Side-chain replacements in a minibinder against a Bacillaceae LXG domain-containing protein

A methionine, ringed by hydrophobic binder side chains, marked the site on the target, an LXG domain-containing protein from Bacillaceae. It lay on one of two target helices facing a 73-residue minibinder. All structures and binding effects described here were predicted, and none was measured.

Target sequence: MANTIKQYGHALQLAGGNLVYISNKIYPQFADNGLIINPEQYYIDLKNAVNVAQTSVLCLENTIPPSFLVIEHTQLVSSFQGILNCLNNVFNTDSMDHLFELNEIELEKDFSSLKRIQEDLNQTTLKVMEKIRLQSSR

Starting binder sequence: NKGKKILKEFFEYLKENDDDYDEEDEEFLEKVEKDELTIDELIKFFKRIRKRGDKGTPILIFIVWSLLGELLS

A model of the two together, with the target as the first chain:
Amino acid sequence: MANTIKQYGHALQLAGGNLVYISNKIYPQFADNGLIINPEQYYIDLKNAVNVAQTSVLCLENTIPPSFLVIEHTQLVSSFQGILNCLNNVFNTDSMDHLFELNEIELEKDFSSLKRIQEDLNQTTLKVMEKIRLQSSR
Amino acid sequence: NKGKKILKEFFEYLKENDDDYDEEDEEFLEKVEKDELTIDELIKFFKRIRKRGDKGTPILIFIVWSLLGELLS
């Protein structure tokens, strides 16, 4: 049990770092006309974010959680899968050509599910900590 | 480690930019630096920061997960 919890803590730390990386890459800078300043660079950044999101899903899927955290771990995997799906929808529109015309309002709409996923991550994080607290206090 | 380093940077930002920064934030940081943090205190920190309107950003989640990883080590 203790070694599984310890390994799980490390898995969460890695996933959290990947989440920060993704968040820093998926929101480009916009020009005064509302279009992306450097869509060629954003294409690269978005591709890298997709790769990191995919890696996170695979790593979490291969992580064996402590038995008392199976529900929460399933929720974490689902959240990262949702992030990956959301990024793939924007990235997989065939080419970078649409990024030259994509404005800030459209990108916010395309990423609207990320706000809900962030709230789900907050709730799951709280549940994980509360369950770990219960294990420690017994 | 990365959680403590990022936490210090986050608190420096809050101290300069968040009117709600207070003595509880400084006490929390002191406990982290002394390796005296408990899971109860981490839960209270997470709930407190979320109430202050800057909701659970990826950075806050990373900080909490990093500190949890250290606690479990």

Binder helix 3 ran along target Glu119 to Arg133, including Met129, while helix 4 lay mainly against target Ile5 to Ser23. Each mutant was made from the best design so far and compared with it. Below, replaced residues are the binder's, and their partners are the target's.

The first mutant changed leucine 42 to glutamine and isoleucine 59 to valine; the old residues touched Met129 and Val20, respectively. Computed binding went down sharply. Val59 still met Val20, but Gln42 only grazed Met129. A polar amide probably suited this hydrophobic spot poorly, although the replacements were not separated.

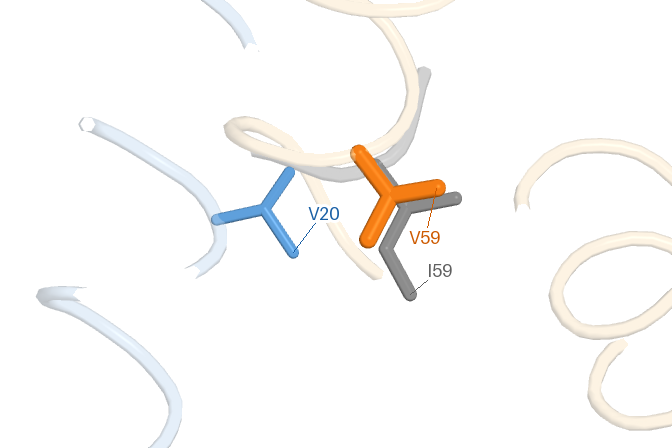
Isoleucine 59 to valine beside Val20, with the old side chain gray, the new one orange and target residues blue. Throughout, dashed lines are the polar contacts of just the one model drawn; only those that persist from model to model count as bonds in the text.

Phe62, in helix 4, lay over Gly16, Gly17 and Val20. Changing phenylalanine 62 to glutamine was predicted to boost binding, and this became the best design so far. Gln62 kept the same partners, while binder Ser66 traded its packing against Gln13 for a backbone hydrogen bond and binder Lys47 lost its salt bridge to Glu130. Glycines leave the helix backbone exposed, and a slim, flexible side chain may have fitted there more easily than a ring.

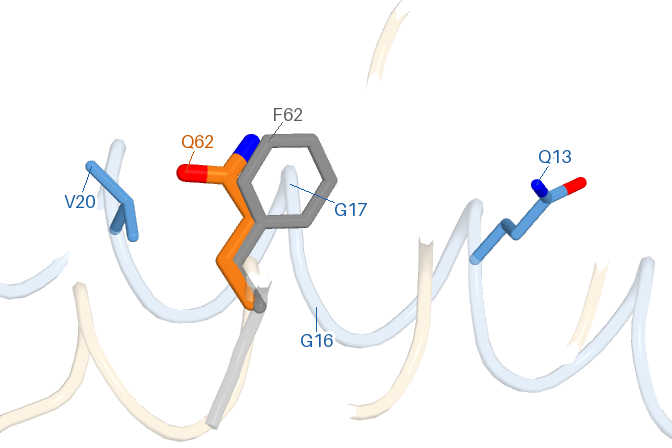
Phenylalanine 62 to glutamine, with Gln13, Gly16, Gly17 and Val20.

Leucine 42 to phenylalanine was combined with arginine 50 to valine in helix 3. Leu42 had touched Met129, and Arg50 had met Asn122 and formed a salt bridge with Glu119. The result was a large predicted loss. Phe42 and Val50 still reached Met129 and Asn122, but the salt bridge disappeared and binder Ile39 left Met129. Either crowding or the lost charge could have been responsible.

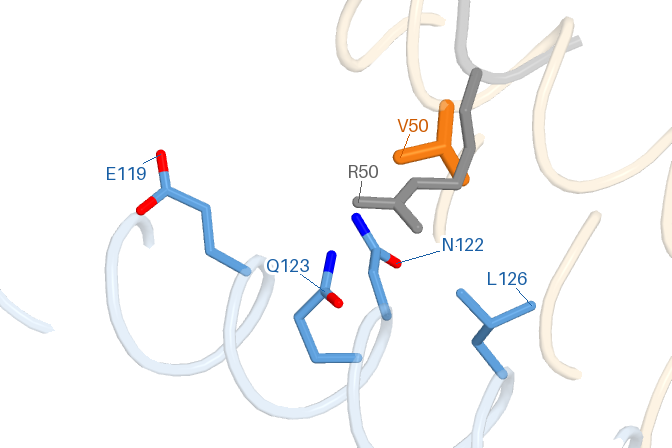
Arginine 50 to valine, with Glu119, Asn122, Gln123 and Leu126.

The next replacement was tryptophan 65 to leucine. Trp65, in helix 4, had reached Leu12, Ala15, Gly16, Leu76 and Phe80 and hydrogen-bonded to Thr125. This mutant was predicted to bind worse. Leu65 touched only Leu12 and Thr125, without the hydrogen bond, so it probably left the hydrophobic recess underfilled with too little gained in return.

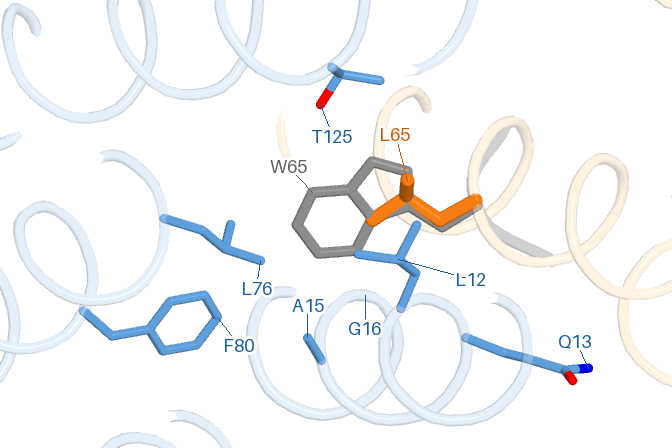
Tryptophan 65 to leucine, with Leu12, Gly16, Leu76, Phe80 and Thr125 among the residues drawn.

Leucine 42 to phenylalanine was then made alone, beside Met129. It was predicted to diminish binding greatly, even with Arg50 intact. Phe42 met the methionine, but binder Ile39, Pro58 and Ile61 lost Met129, Gln118 and Asn122, respectively. The larger ring may have disturbed how the binder's helices sat on the target.

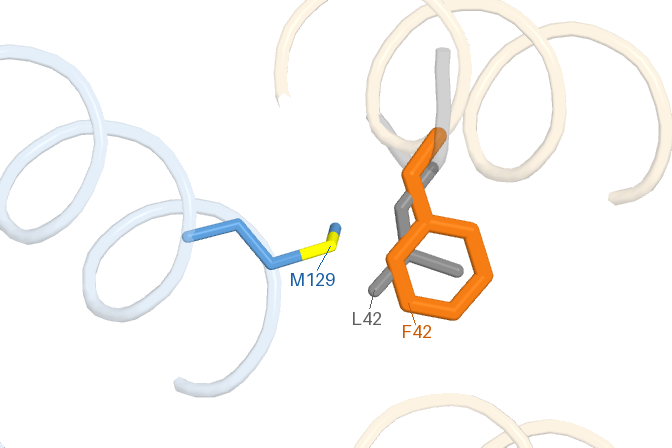
Leucine 42 to phenylalanine beside Met129.

Another mutant paired tryptophan 65 to phenylalanine with glycine 69 to asparagine. Trp65 occupied the recess by Leu12 and Thr125, whereas Gly69, a turn further along, hardly reached Gly9 and Gln13. Computed binding went up, making this the best design so far. Phe65 touched only Leu12 and Thr125, as leucine had. Asn69 lay against Gly9 and Gln13 and hydrogen-bonded to Gln13 and the His10 backbone. Those bonds plausibly outweighed the lost tryptophan contacts, but neither replacement was tested alone.

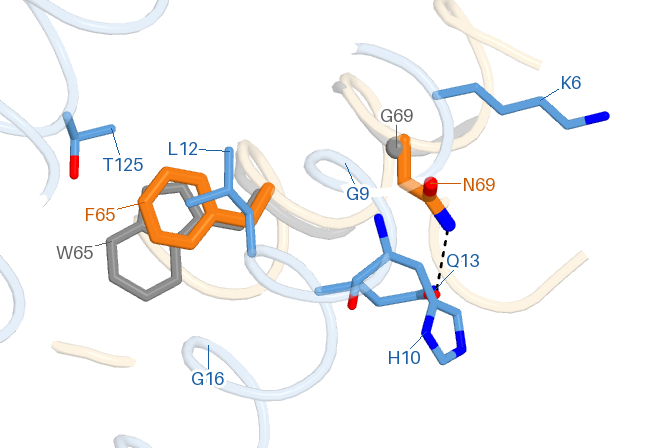
Tryptophan 65 to phenylalanine and glycine 69 to asparagine, near Gly9, His10, Leu12, Gln13 and Thr125.

Phenylalanine 46 to threonine was tried with isoleucine 61 to threonine. Phe46, in helix 3, spanned Asn122, Thr125, Leu126 and Met129, and Ile61, in helix 4, touched Leu19 and Leu121. The pair was predicted to be harmful. Thr46 kept only Leu126 and Met129, while Thr61 gave up Leu121 and hydrogen-bonded to Gln118. The new bond apparently did not repay the lost hydrophobic surface.

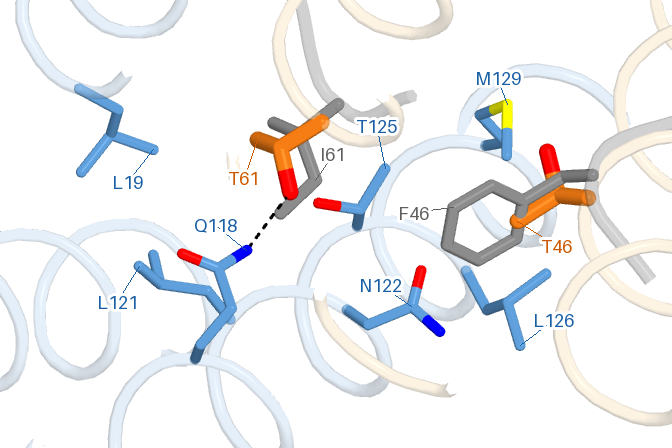
Phenylalanine 46 and isoleucine 61 to threonine, near Leu19, Gln118, Leu121, Asn122 and Met129.

Isoleucine 61 to valine shortened the side chain touching Leu19 and Leu121. Computed binding hardly moved, and Ile61 was retained. Val61 held Leu19 alone, and binder Thr57 gained a hydrogen bond to Asn122. The Leu121 contact thus seemed dispensable here.

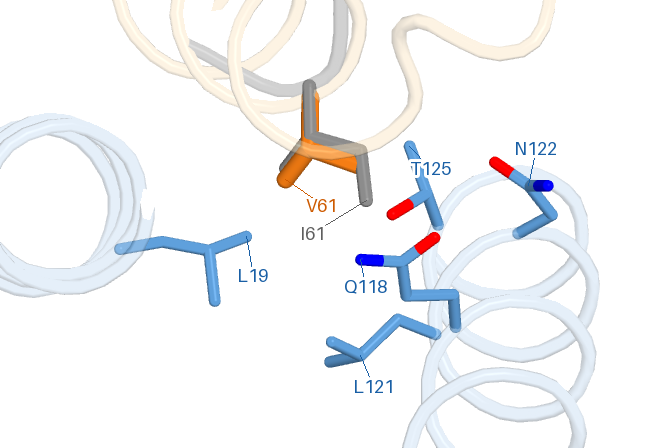
Isoleucine 61 to valine, near Leu19, Gln118 and Leu121.

In the loop before helix 4, where Thr57 just brushed Gln118, the replacement was threonine 57 to asparagine. It was predicted to be harmless but brought no gain. Asn57 only skimmed Gln118 and Asn122, probably too loosely to matter.

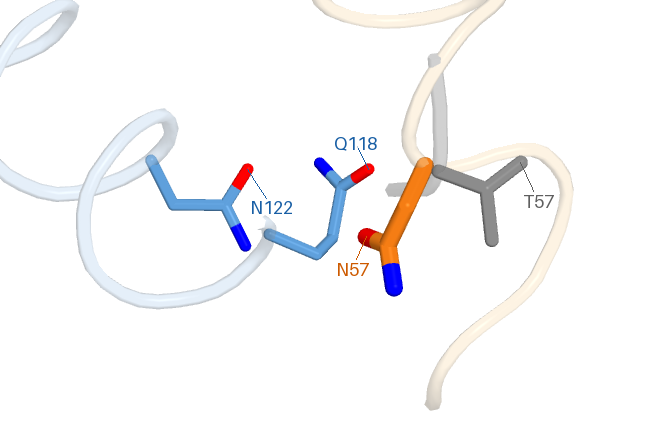
Threonine 57 to asparagine, with Gln118 and Asn122.

Pro58, at the start of helix 4, rested against Leu19, Val20, Ser23 and Gln118. With proline 58 to aspartate, predicted binding stayed about level. Asp58 lost Val20 but hydrogen-bonded to Ser23 and Gln118, perhaps an even exchange on this partly polar surface.

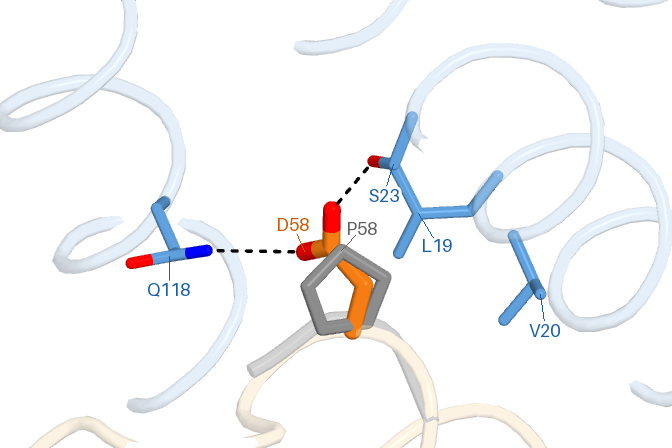
Proline 58 to aspartate, with Leu19, Val20, Ser23 and Gln118.

Leucine 42 to phenylalanine, next to Met129, was revisited in the design now carrying Phe65 and Asn69. Computed binding fell steeply. This time the ring scarcely met Met129, and binder Pro58 again lost Gln118. Added bulk made no better contact, suggesting a space sized for leucine.

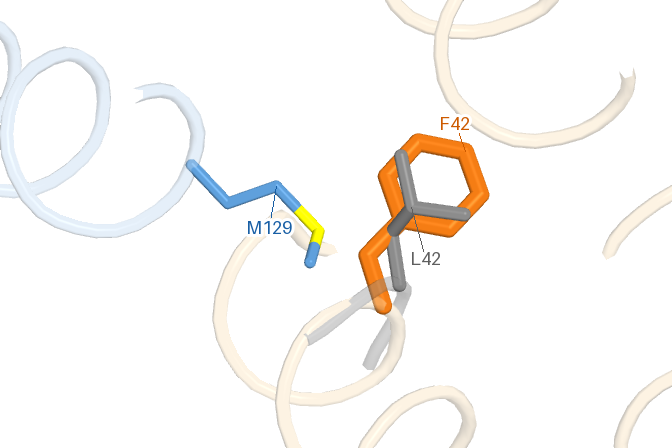
Leucine 42 to phenylalanine, with target Met129.

Proline 58 to alanine accompanied serine 73 to asparagine. Pro58 touched Leu19, Val20, Ser23 and Gln118, while the terminal Ser73 grazed Lys6. The mutant was predicted to bind about as well as its parent. Ala58 kept Leu19 and Val20, Asn73 hydrogen-bonded to the Lys6 backbone, and binder Asn69 engaged His10 further. These changes may have been minor or may have cancelled.

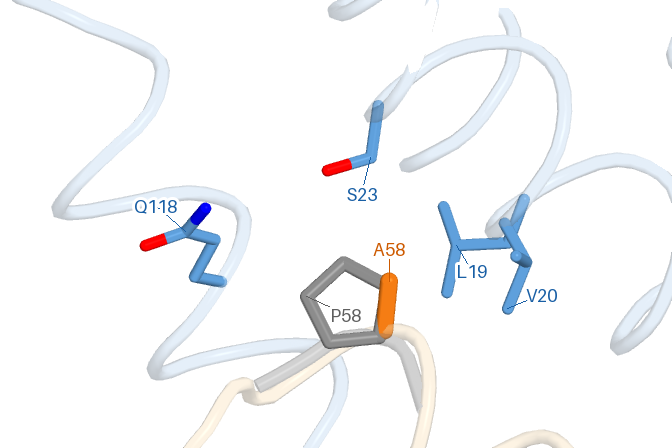
Proline 58 to alanine, with Leu19, Val20, Ser23 and Gln118.

Phenylalanine 46 to threonine was next paired with arginine 50 to serine, replacing the ring that spanned Asn122 to Met129 and the charge that met Glu119. A predicted loss followed. Thr46 again lacked Asn122 and Thr125, and Ser50 made no salt bridge and only brushed Asn122. The missing ring, shared with the earlier Thr46 mutant, was a likely contributor.

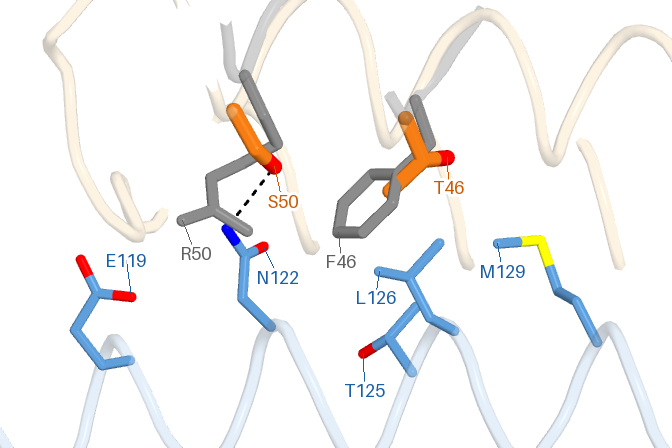
Phenylalanine 46 to threonine and arginine 50 to serine, with Glu119, Asn122, Thr125, Leu126 and Met129.

Glycine 56 to alanine altered a loop residue that by now had no lasting contact with the target. Computed binding was essentially unchanged. Ala56 found no partner either, and the loop seemed to have room for a methyl group.

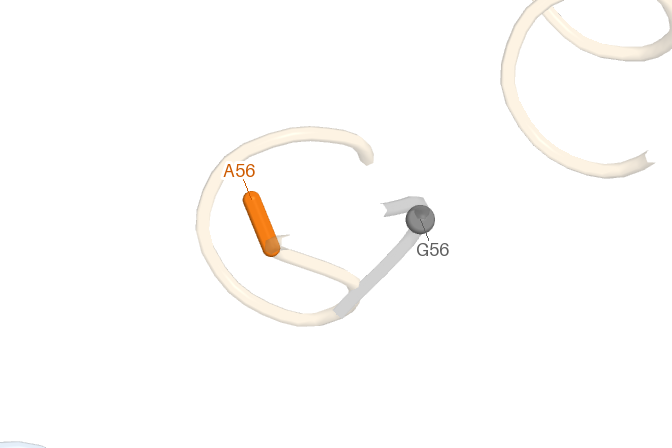
Glycine 56 to alanine, with the old binder laid onto the new pose and no target residue close enough to draw.

Glycine 56 to asparagine was combined with serine 66 to histidine; the glycine had no partner, and the serine, in helix 4, touched Gln13. Neither a gain nor a loss was predicted. Asn56 stayed unengaged and His66 still met Gln13, although binder Asn69 no longer nestled against that glutamine. Both positions were probably exposed enough to take larger residues.

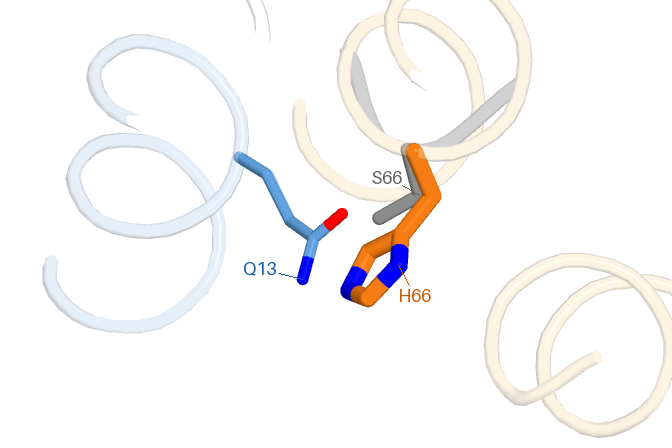
Serine 66 to histidine beside Gln13.

Phenylalanine 46 to threonine was also tried with proline 58 to alanine, altering the residues over Asn122 to Met129 and over Leu19, Val20, Ser23 and Gln118. The combination was predicted to diminish binding. Thr46 lost Asn122 and Thr125, and Ala58 lost Ser23 and Gln118, while binder Asp54 gained a hydrogen bond to Tyr27. Since Ala58 had been tolerated earlier, the recurring loss pointed toward position 46, though it was never changed alone.

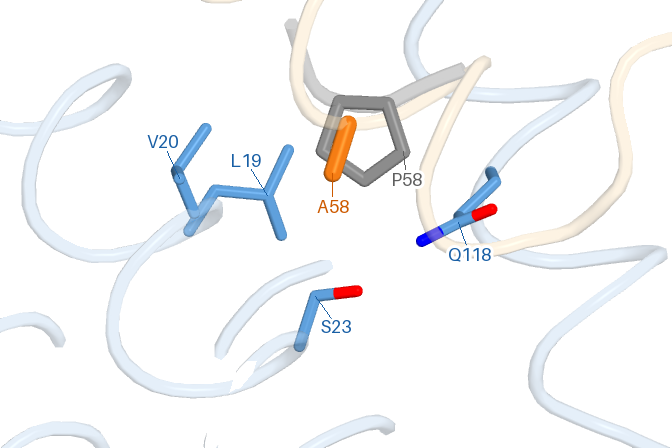
Proline 58 to alanine, near Leu19, Val20, Ser23 and Gln118.

Arginine 50 to serine was made by itself, at the position that touched Asn122 and paired with Glu119. Predicted binding remained much the same. Ser50 had no stable partner, so the salt bridge apparently added little, perhaps because water competes for exposed charges. This further implicated Thr46 in the mutant that carried both.

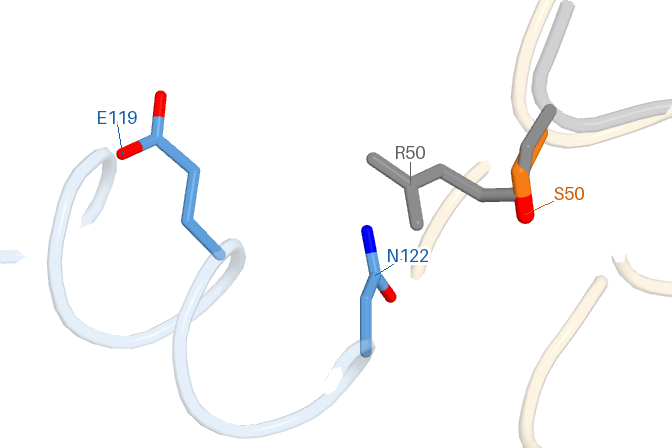
Arginine 50 to serine, with Glu119 and Asn122.

Isoleucine 61 to serine was joined with asparagine 69 to histidine. Ile61 had touched Leu19 and Leu121, and Asn69 had hydrogen-bonded to Gln13 and the His10 backbone. The mutant was predicted to bind far worse. Ser61 bonded to Gln118 but left both leucines. His69 lay against Gly9, His10 and Gln13 and kept the backbone bond, but not the one to Gln13. Either loss, or both, could have explained the drop.

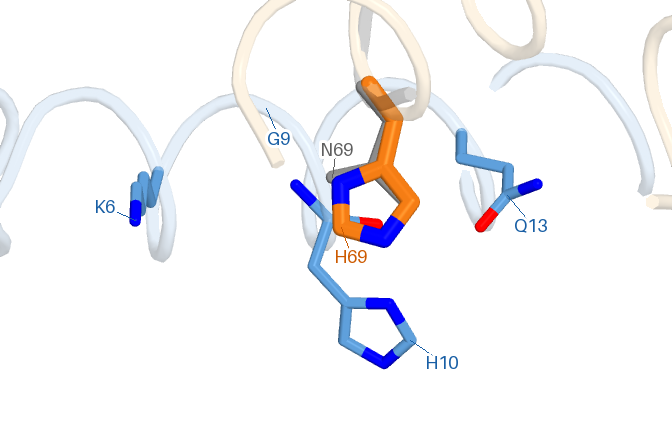
Asparagine 69 to histidine, with Lys6, Gly9, His10 and Gln13.

The best design overall carried phenylalanine 62 to glutamine, tryptophan 65 to phenylalanine and glycine 69 to asparagine. It was predicted to bind far better than the start, with a confidently modelled interface.

Final binder sequence: NKGKKILKEFFEYLKENDDDYDEEDEEFLEKVEKDELTIDELIKFFKRIRKRGDKGTPILIQIVFSLLNELLS

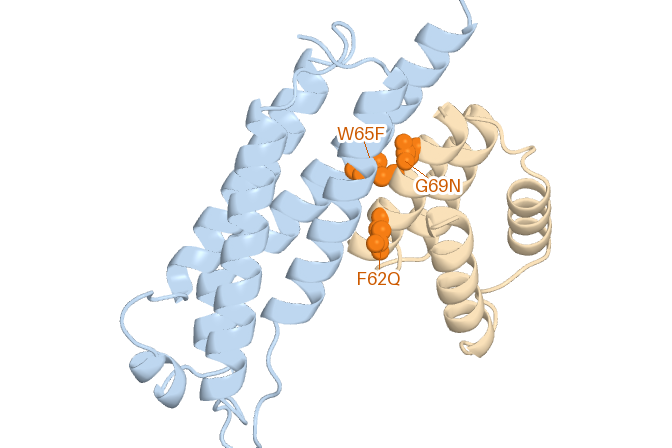
The final complex, with the target pale blue, the binder pale orange and the side chains that differ from the start as orange spheres.

Against this target, the predictions favored hydrophobic cover around Met129, with leucine at binder position 42 and phenylalanine at 46. Binder Ile39, Ile43, Val64, Leu68 and Leu72 extended that cover toward target Arg133, Ile132 and Ile5 but were never varied. Along the glycine-bearing target helix, the predictions favored glutamine at 62 over Gly16 and Gly17, and phenylalanine at 65 by Leu12 together with asparagine at 69 bonding to His10 and Gln13. Isoleucine or valine suited position 61 against Leu19. Positions 50, 56, 57, 58, 66 and 73 accepted replacements without a predicted gain. The choices to avoid were phenylalanine at 42 and leucine at 65 and, on evidence from paired replacements only, glutamine at 42, threonine at 46, and serine at 61 with histidine at 69.